Shaping a minibinder against ribosomal protein bS18

A valine at the end of a helix, leading into a loop of alanine, leucines, proline and tyrosine, marks this site on bS18, a protein of the bacterial small ribosomal subunit.

The target sequence was: MEEKSNRSARDFRRGRPRRSRRKVCIFCAEHVDHVDYKDLNRLSKLISENGKILPRRMTGTCAGHQRHVTTAIKRARQVALLPYTDA

The 63-residue starting binder was: PPSREEELARRRGVIESPAEAREVLRVVERRIREAERAARPRPAIIRHFKRTRGLLEEYLRQQ

Backbone model:
């Protein structure tokens, strides 16, 4: 129920601890509509040292862009630009 | 380990043109140079990208 919650606008400062203030999505800030699987500098920052895709809470990526990030990383793995996680 | 044929087949699902393959190859060549110039070169990463370069070059020859 997305009821209008003008009451939750508690007004002051602490913002909304409800969802742990997350970082700004860099793709939204740059107005990027696509995540290019060839942009390894960017993708490298979105995977862990083990090659696992980092969750949104760690990168600040919004839900829409996270889906693009996941697709781009999987494509980069398929063309061998990024390694798969080692065992 | 996958064979070269298996690795080439995986690329057909992503790379759709010779122009795209050349863009990817340029990225790979840049990464090799960066890895070789790093203060602590990592041989496994360099080997990985050199293998990728070879597969892309073969893909381009088949075009």
């Amino acid at each position: 129920m997305e009821e209008k919650s003008n009451r939750s606008a508690r007004d002051f400062r602490r913002g909304r601890p409800r969802r742990s203030r997350r970082k700004v999505c860099i793709f939204c800030a740059e107005h990027v509509d696509h995540v290019d699987y060839k942009d390894l500098n960017r993708l490298s920052k979105l995977i862990s040292e083990n090659g696992k895709i980092l969750p949104r809470r760690m990168t600040g990526t919004c839900a829409g862009h996270q889906r693009h990030v996941t697709t781009a990383i999987k494509r980069a793995r398929q063309v061998a630009l990024l390694p798969y996680t080692d065992a | 380990p996958p064979s070269r044929e298996e690795e080439l087949a995986r690329r057909r699902g992503v790379i759709e043109s010779p122009a795209e393959a050349r863009e990817v190859l340029r990225v790979v060549e840049r990464r090799i140079r960066e890895a070789e110039r790093a203060a602590r070169p990592r041989p496994a990463i360099i080997r990985h990208f050199k293998r990728t370069r070879g597969l892309l070059e073969e893909y381009l020859r088949q075009q």

That valine, target V79, lay against binder R11 and V14 of helix 1 and I15 of the following loop. Binder helix 2 ran past target Y37, K38, L40 and N41, while helix 3 met the target loop around A80. Every structure and outcome here was computed, and none was measured. Each variant carried one or two swaps in the binder and was compared with the baseline, the best design so far.

The first variant combined H48M and T52I in helix 3, and its predicted binding was impaired. Both original side chains had hydrogen-bonded to the backbone of target A80, which neither replacement could do. That may have mattered, but the variant could not be placed reliably on the target.

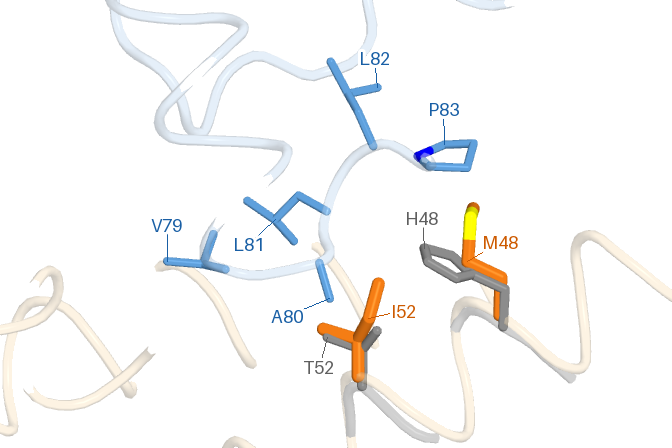
H48M and T52I are laid onto the earlier pose beside target V79 to P83, with old side chains gray, new ones orange and target residues blue. Only one of the repeated predictions is pictured each time, with dashes for its possible hydrogen bonds; only those that persist from model to model count as bonds in the text.

My guess from the modelling was that R11F strengthened binding greatly. Both side chains rested on target V79, but an uncharged ring plausibly suited that greasy valine better. Neighboring binder R10 also gained a backbone hydrogen bond to target Q78. This variant became the baseline.

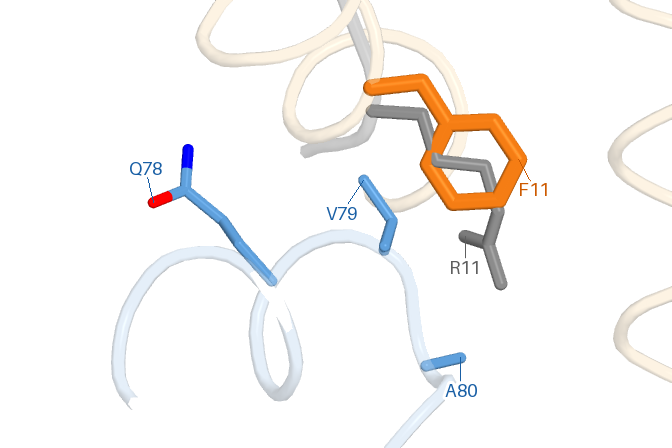
R11F is shown with target Q78, V79 and A80.

Against the baseline, I45M was predicted to tie on binding. Neither side chain at this helix 3 position kept a lasting hold on the target, and the isoleucine stayed.

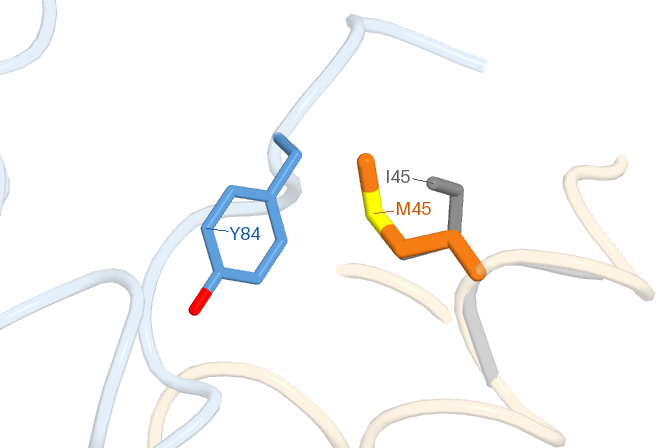
I45M is shown with target Y84.

Binding-wise, the E20I variant was modelled as severely impaired. The helix 2 glutamate had hydrogen-bonded to target Y37 and leaned against it, whereas isoleucine only grazed it. The salt bridge from binder E23 to target K38 also went, as did the bond from binder R10 to target Q78. The tyrosine seemed to want a polar partner here.

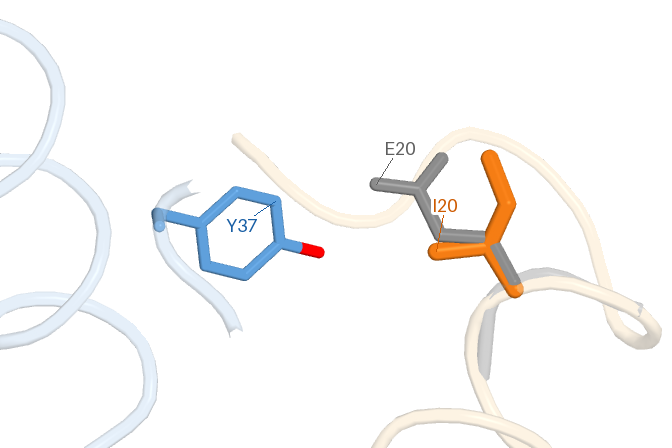
E20I is shown with target Y37.

My reading of the prediction was that F11S weakened binding sharply. Serine hardly reached target Q78 and V79, and binder R10 lost its backbone bond. A small polar group probably left the valine poorly covered.

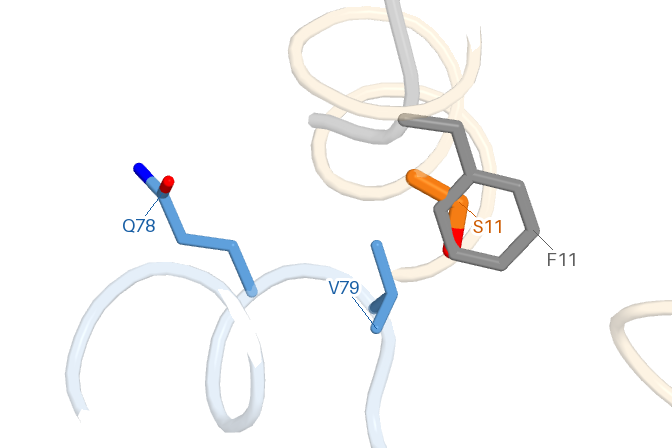
F11S is shown with target Q78 and V79.

Against the baseline, F49Y in helix 3 likely tied on computed binding. Tyrosine kept the contact with target L81 and added a hydrogen bond to its backbone, but binder R31 lost its bond to target N41. Gain and loss may have cancelled, and the swap was not kept.

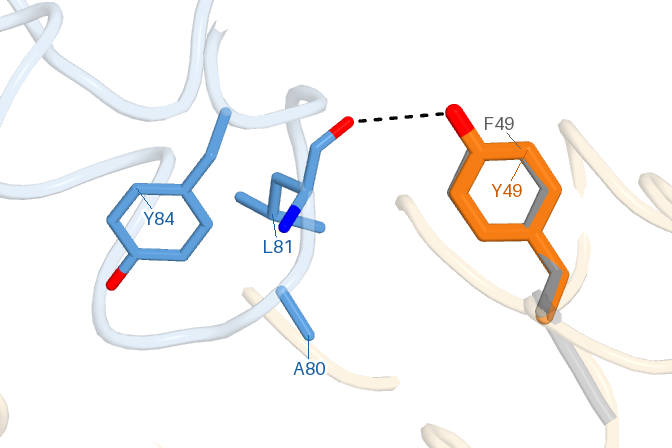
F49Y is shown with target A80, L81 and Y84.

With R31E and F49I together, predicted binding was badly impaired. The helix 2 arginine had touched target L40 and bonded to N41, and the phenylalanine had rested on target L81. No trustworthy arrangement emerged for the variant, so contacts could not explain the loss, and the charge reversal could not be separated from removal of the ring.

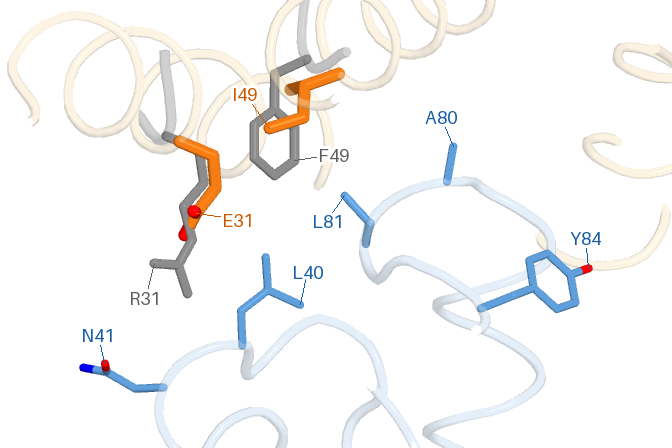
R31E and F49I are shown with target L40, N41, A80, L81 and Y84.

I took the modelling to mean that R10I with V27S weakened binding greatly. Previously, binder R10 had engaged target Q78, and V27 in helix 2 had covered target L40. Serine would be a poor partner for leucine, but this complex was also too uncertain to show a cause.

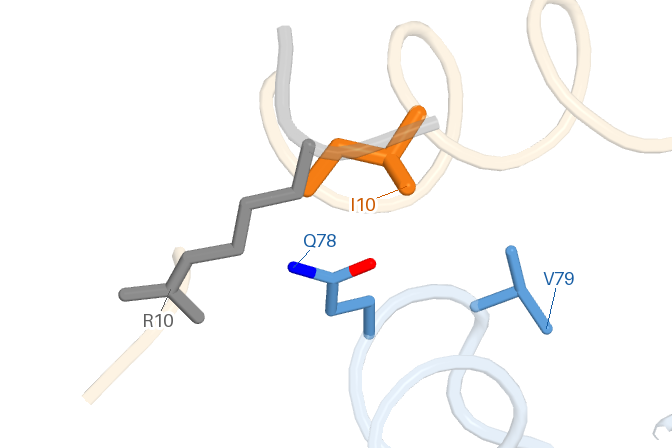
R10I is shown with target Q78 and V79.

Against the baseline, F11M with I15L was predicted to win on binding. Both positions still pressed against target V79, although binder R10 gave up its backbone bond to target Q78. Flexible methionine or differently branched leucine may have fitted the valine more closely, but the contacts showed no clear reason. Both swaps were carried forward.

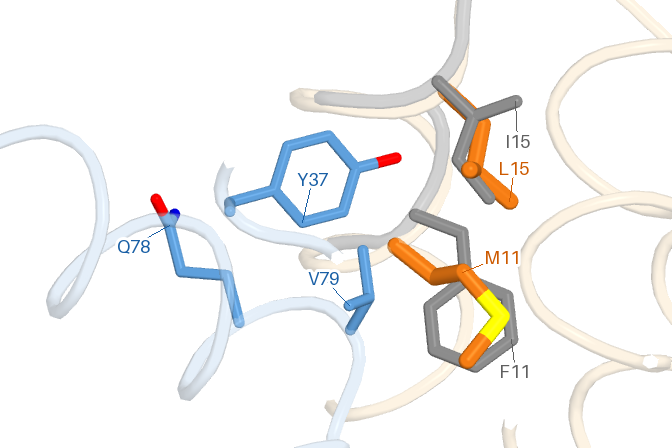
F11M and I15L are shown with target Y37, Q78 and V79.

Binding-wise, the variant with E20Y and H48W was computed to be heavily impaired. Position 20 traded its bond with target Y37 for one to the K38 backbone. Tryptophan spread over target A80, L82, P83 and Y84, without histidine's bond to A80. The binder shifted, and helix 1 lost contact with target R75 and Q78, suggesting that the added bulk was accommodated at that helix's expense.

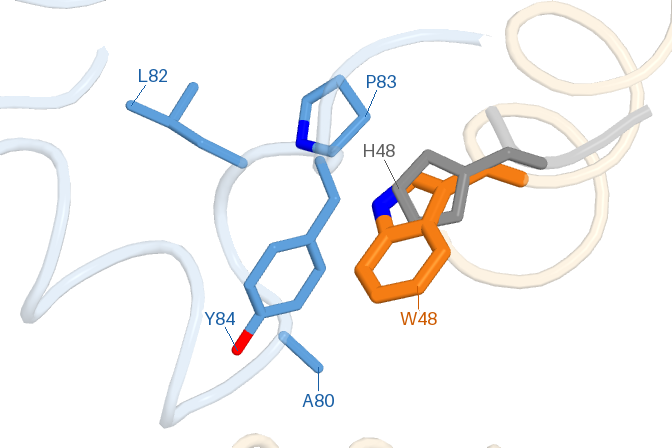
H48W is shown with target A80, L82, P83 and Y84, the old binder laid onto the new pose.

My guess from the prediction was that E23D with V28I, both in helix 2, weakened binding. The shorter aspartate still touched target K38 but no longer formed the salt bridge. Isoleucine settled on target L81, which valine had only brushed, while binder V14 lost target Y37. The added packing apparently did not repay those losses.

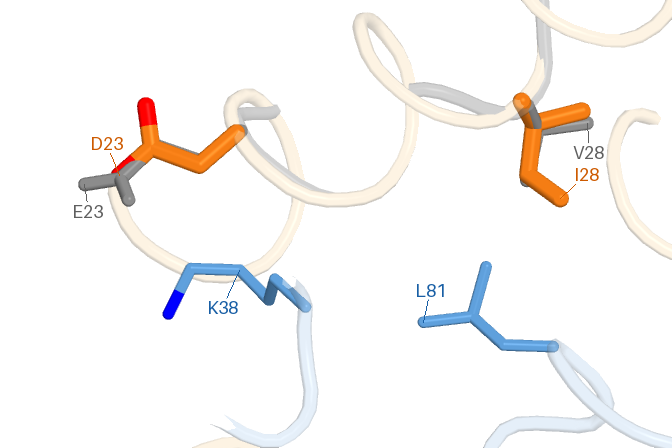
E23D and V28I are shown with target K38 and L81.

Against the baseline, V28A with F49H was a predicted tie. Position 28 remained at the fringe of target L81, and histidine merely skimmed that residue, whereas phenylalanine had lain on target L40 in this baseline. New contacts from binder V24, V27 and H48 to target V79, L81 and P83, respectively, may have compensated. Neither swap was kept.

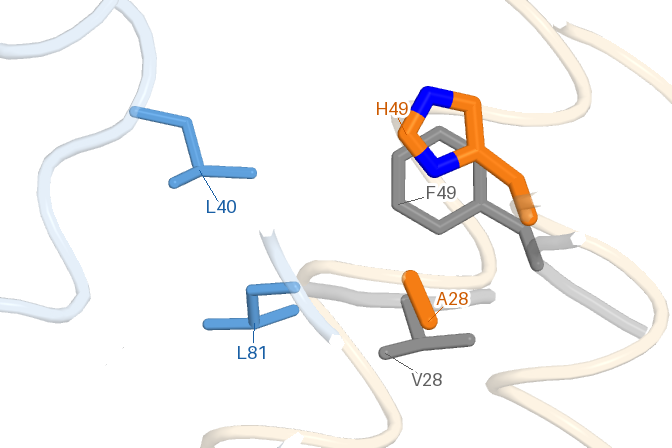
F49H and V28A are shown with target L40 and L81.

Binding-wise, the H48F variant was modelled as improved. Histidine's hydrogen bond to the target A80 backbone gave way to a ring lying across A80, L81, L82 and P83. Broad cover of this nonpolar loop seemed to be worth more than the bond, and the variant became the baseline.

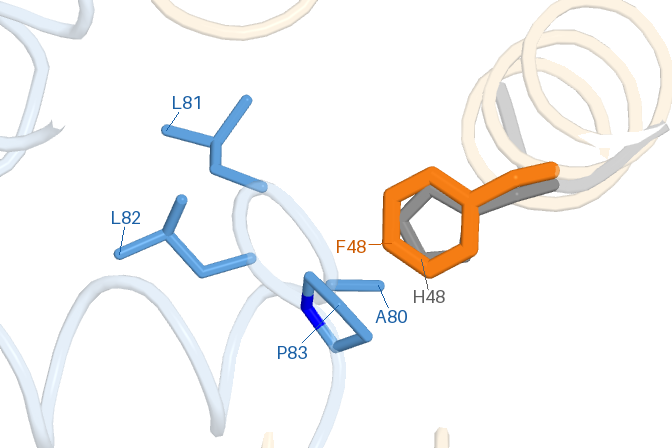
H48F is shown with target A80, L81, L82 and P83.

My reading of the model was that E23S with V24E weakened binding markedly. Serine lost the salt bridge to target K38. Valine had nestled among target Y37, K38 and L81, but glutamate lay against L40 instead, perhaps because a charge suited that niche poorly. The binder moved, and although its E20 picked up target K38, helix 1 lost contacts with target R75, Q78 and Y84.

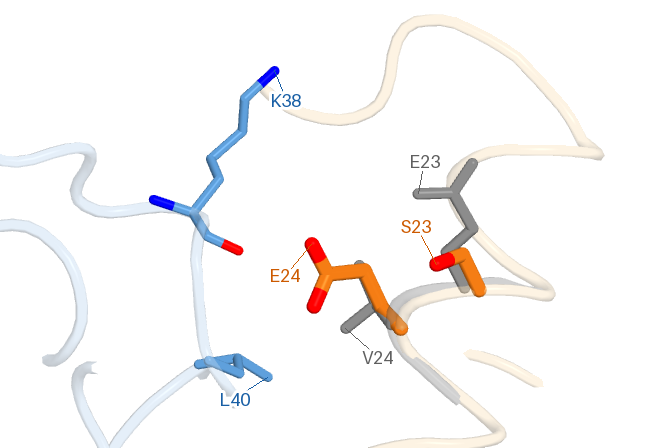
V24E and E23S are shown with target K38 and L40, the old binder laid onto the new pose.

Against the baseline, L15I likely tied on predicted binding. Either side chain sat against target V79, and leucine stayed. Because this reversal made little difference, F11M was probably the source of the earlier paired gain.

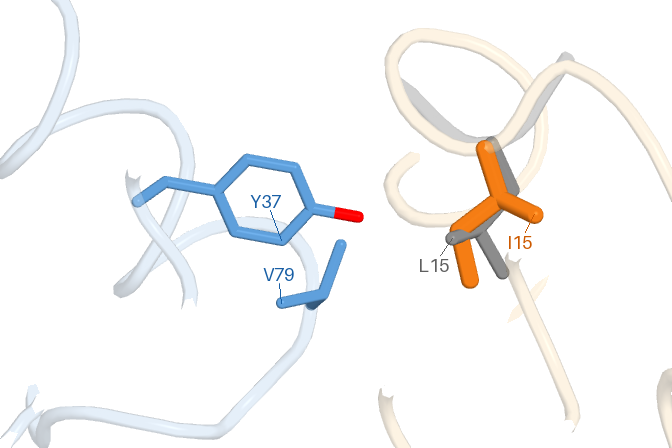
L15I is shown with target Y37 and V79.

With R10Y and E23W, computed binding was strongly impaired. Tyrosine kept arginine's contact with target Q78 but not with Y84, which binder P2 now touched. Tryptophan lay against target K38 but could not pair with its charge. The missing salt bridge was again a suspect, though not an isolated one.

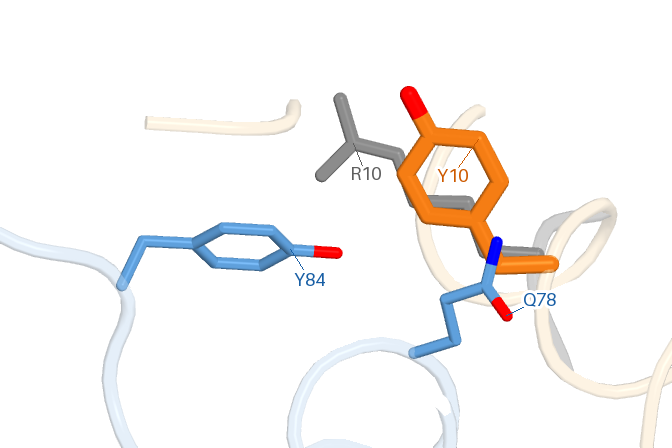
R10Y is shown with target Q78 and Y84.

I expected from the model that L15S weakened binding greatly. Serine let go of target V79, binder R10 lost target Q78 and Y84, and binder V14 lost target Y37. A sizeable hydrophobic residue in this loop seemed to steady the adjoining helix too.

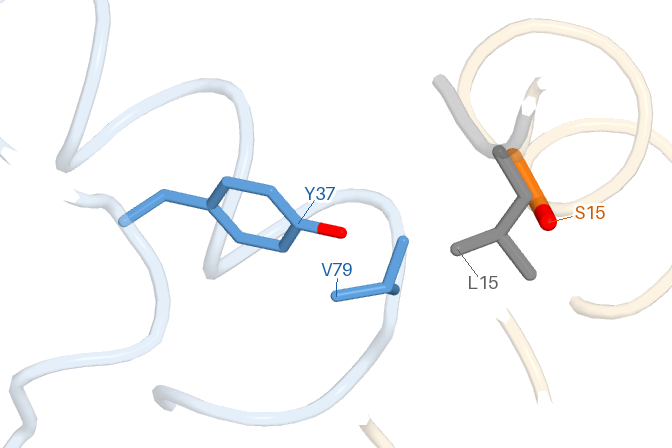
L15S is shown with target Y37 and V79.

Against the baseline, R31H came out level in predicted binding. Histidine still met target L40 but dropped the hydrogen bond to N41, suggesting that this bond contributed little. Arginine was retained.

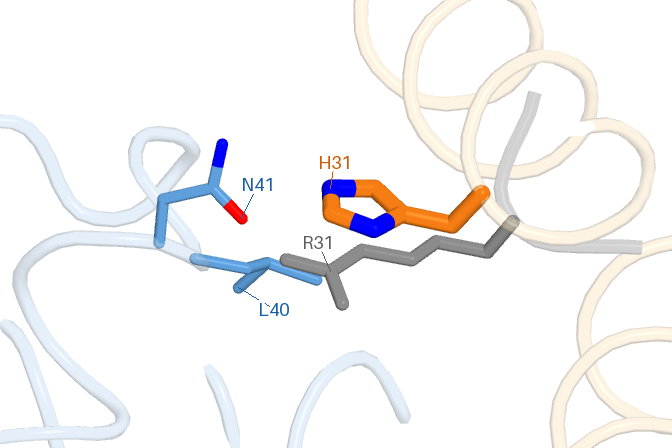
R31H is shown with target L40 and N41.

Binding-wise, the F48L variant was predicted to be impaired. Leucine made no persistent contact where phenylalanine had spanned target A80 to P83. Being hydrophobic was apparently not enough without the ring's reach and flat face.

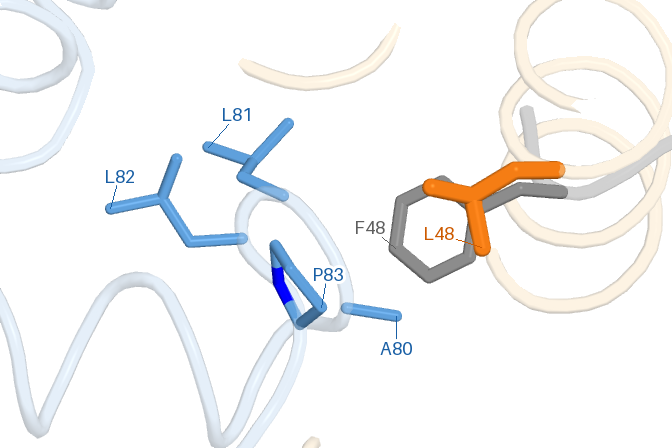
F48L is shown with target A80, L81, L82 and P83.

The best design overall carried R11M, I15L and H48F relative to the start. Its predicted binding was far better, and its interface was modelled with confidence.

Its sequence was: PPSREEELARMRGVLESPAEAREVLRVVERRIREAERAARPRPAIIRFFKRTRGLLEEYLRQQ

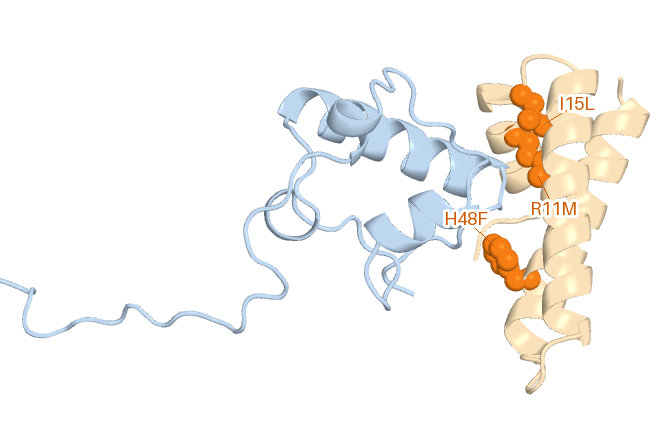
The final complex is shown with the target pale blue, the binder pale orange and the side chains that differ from the start as orange spheres.

The predictions favored a binder that surrounded target V79 with hydrophobic side chains: methionine or phenylalanine at 11 and leucine or isoleucine at 15, alongside the untested V14. Over the target loop from A80 to P83, they favored phenylalanine at 48. On helix 2 they preferred glutamate at 20 to bond with target Y37. Paired swaps suggested, less firmly, keeping glutamate at 23 for target K38 and valines at 24 and 27. Binder positions 31, 45 and 49 tolerated some change without gain. The things to avoid were serine beside target V79, leucine at 48, loss of the acidic partners of target Y37 and K38, and bulky or charged combinations that made new contacts while drawing helix 1 away from the target.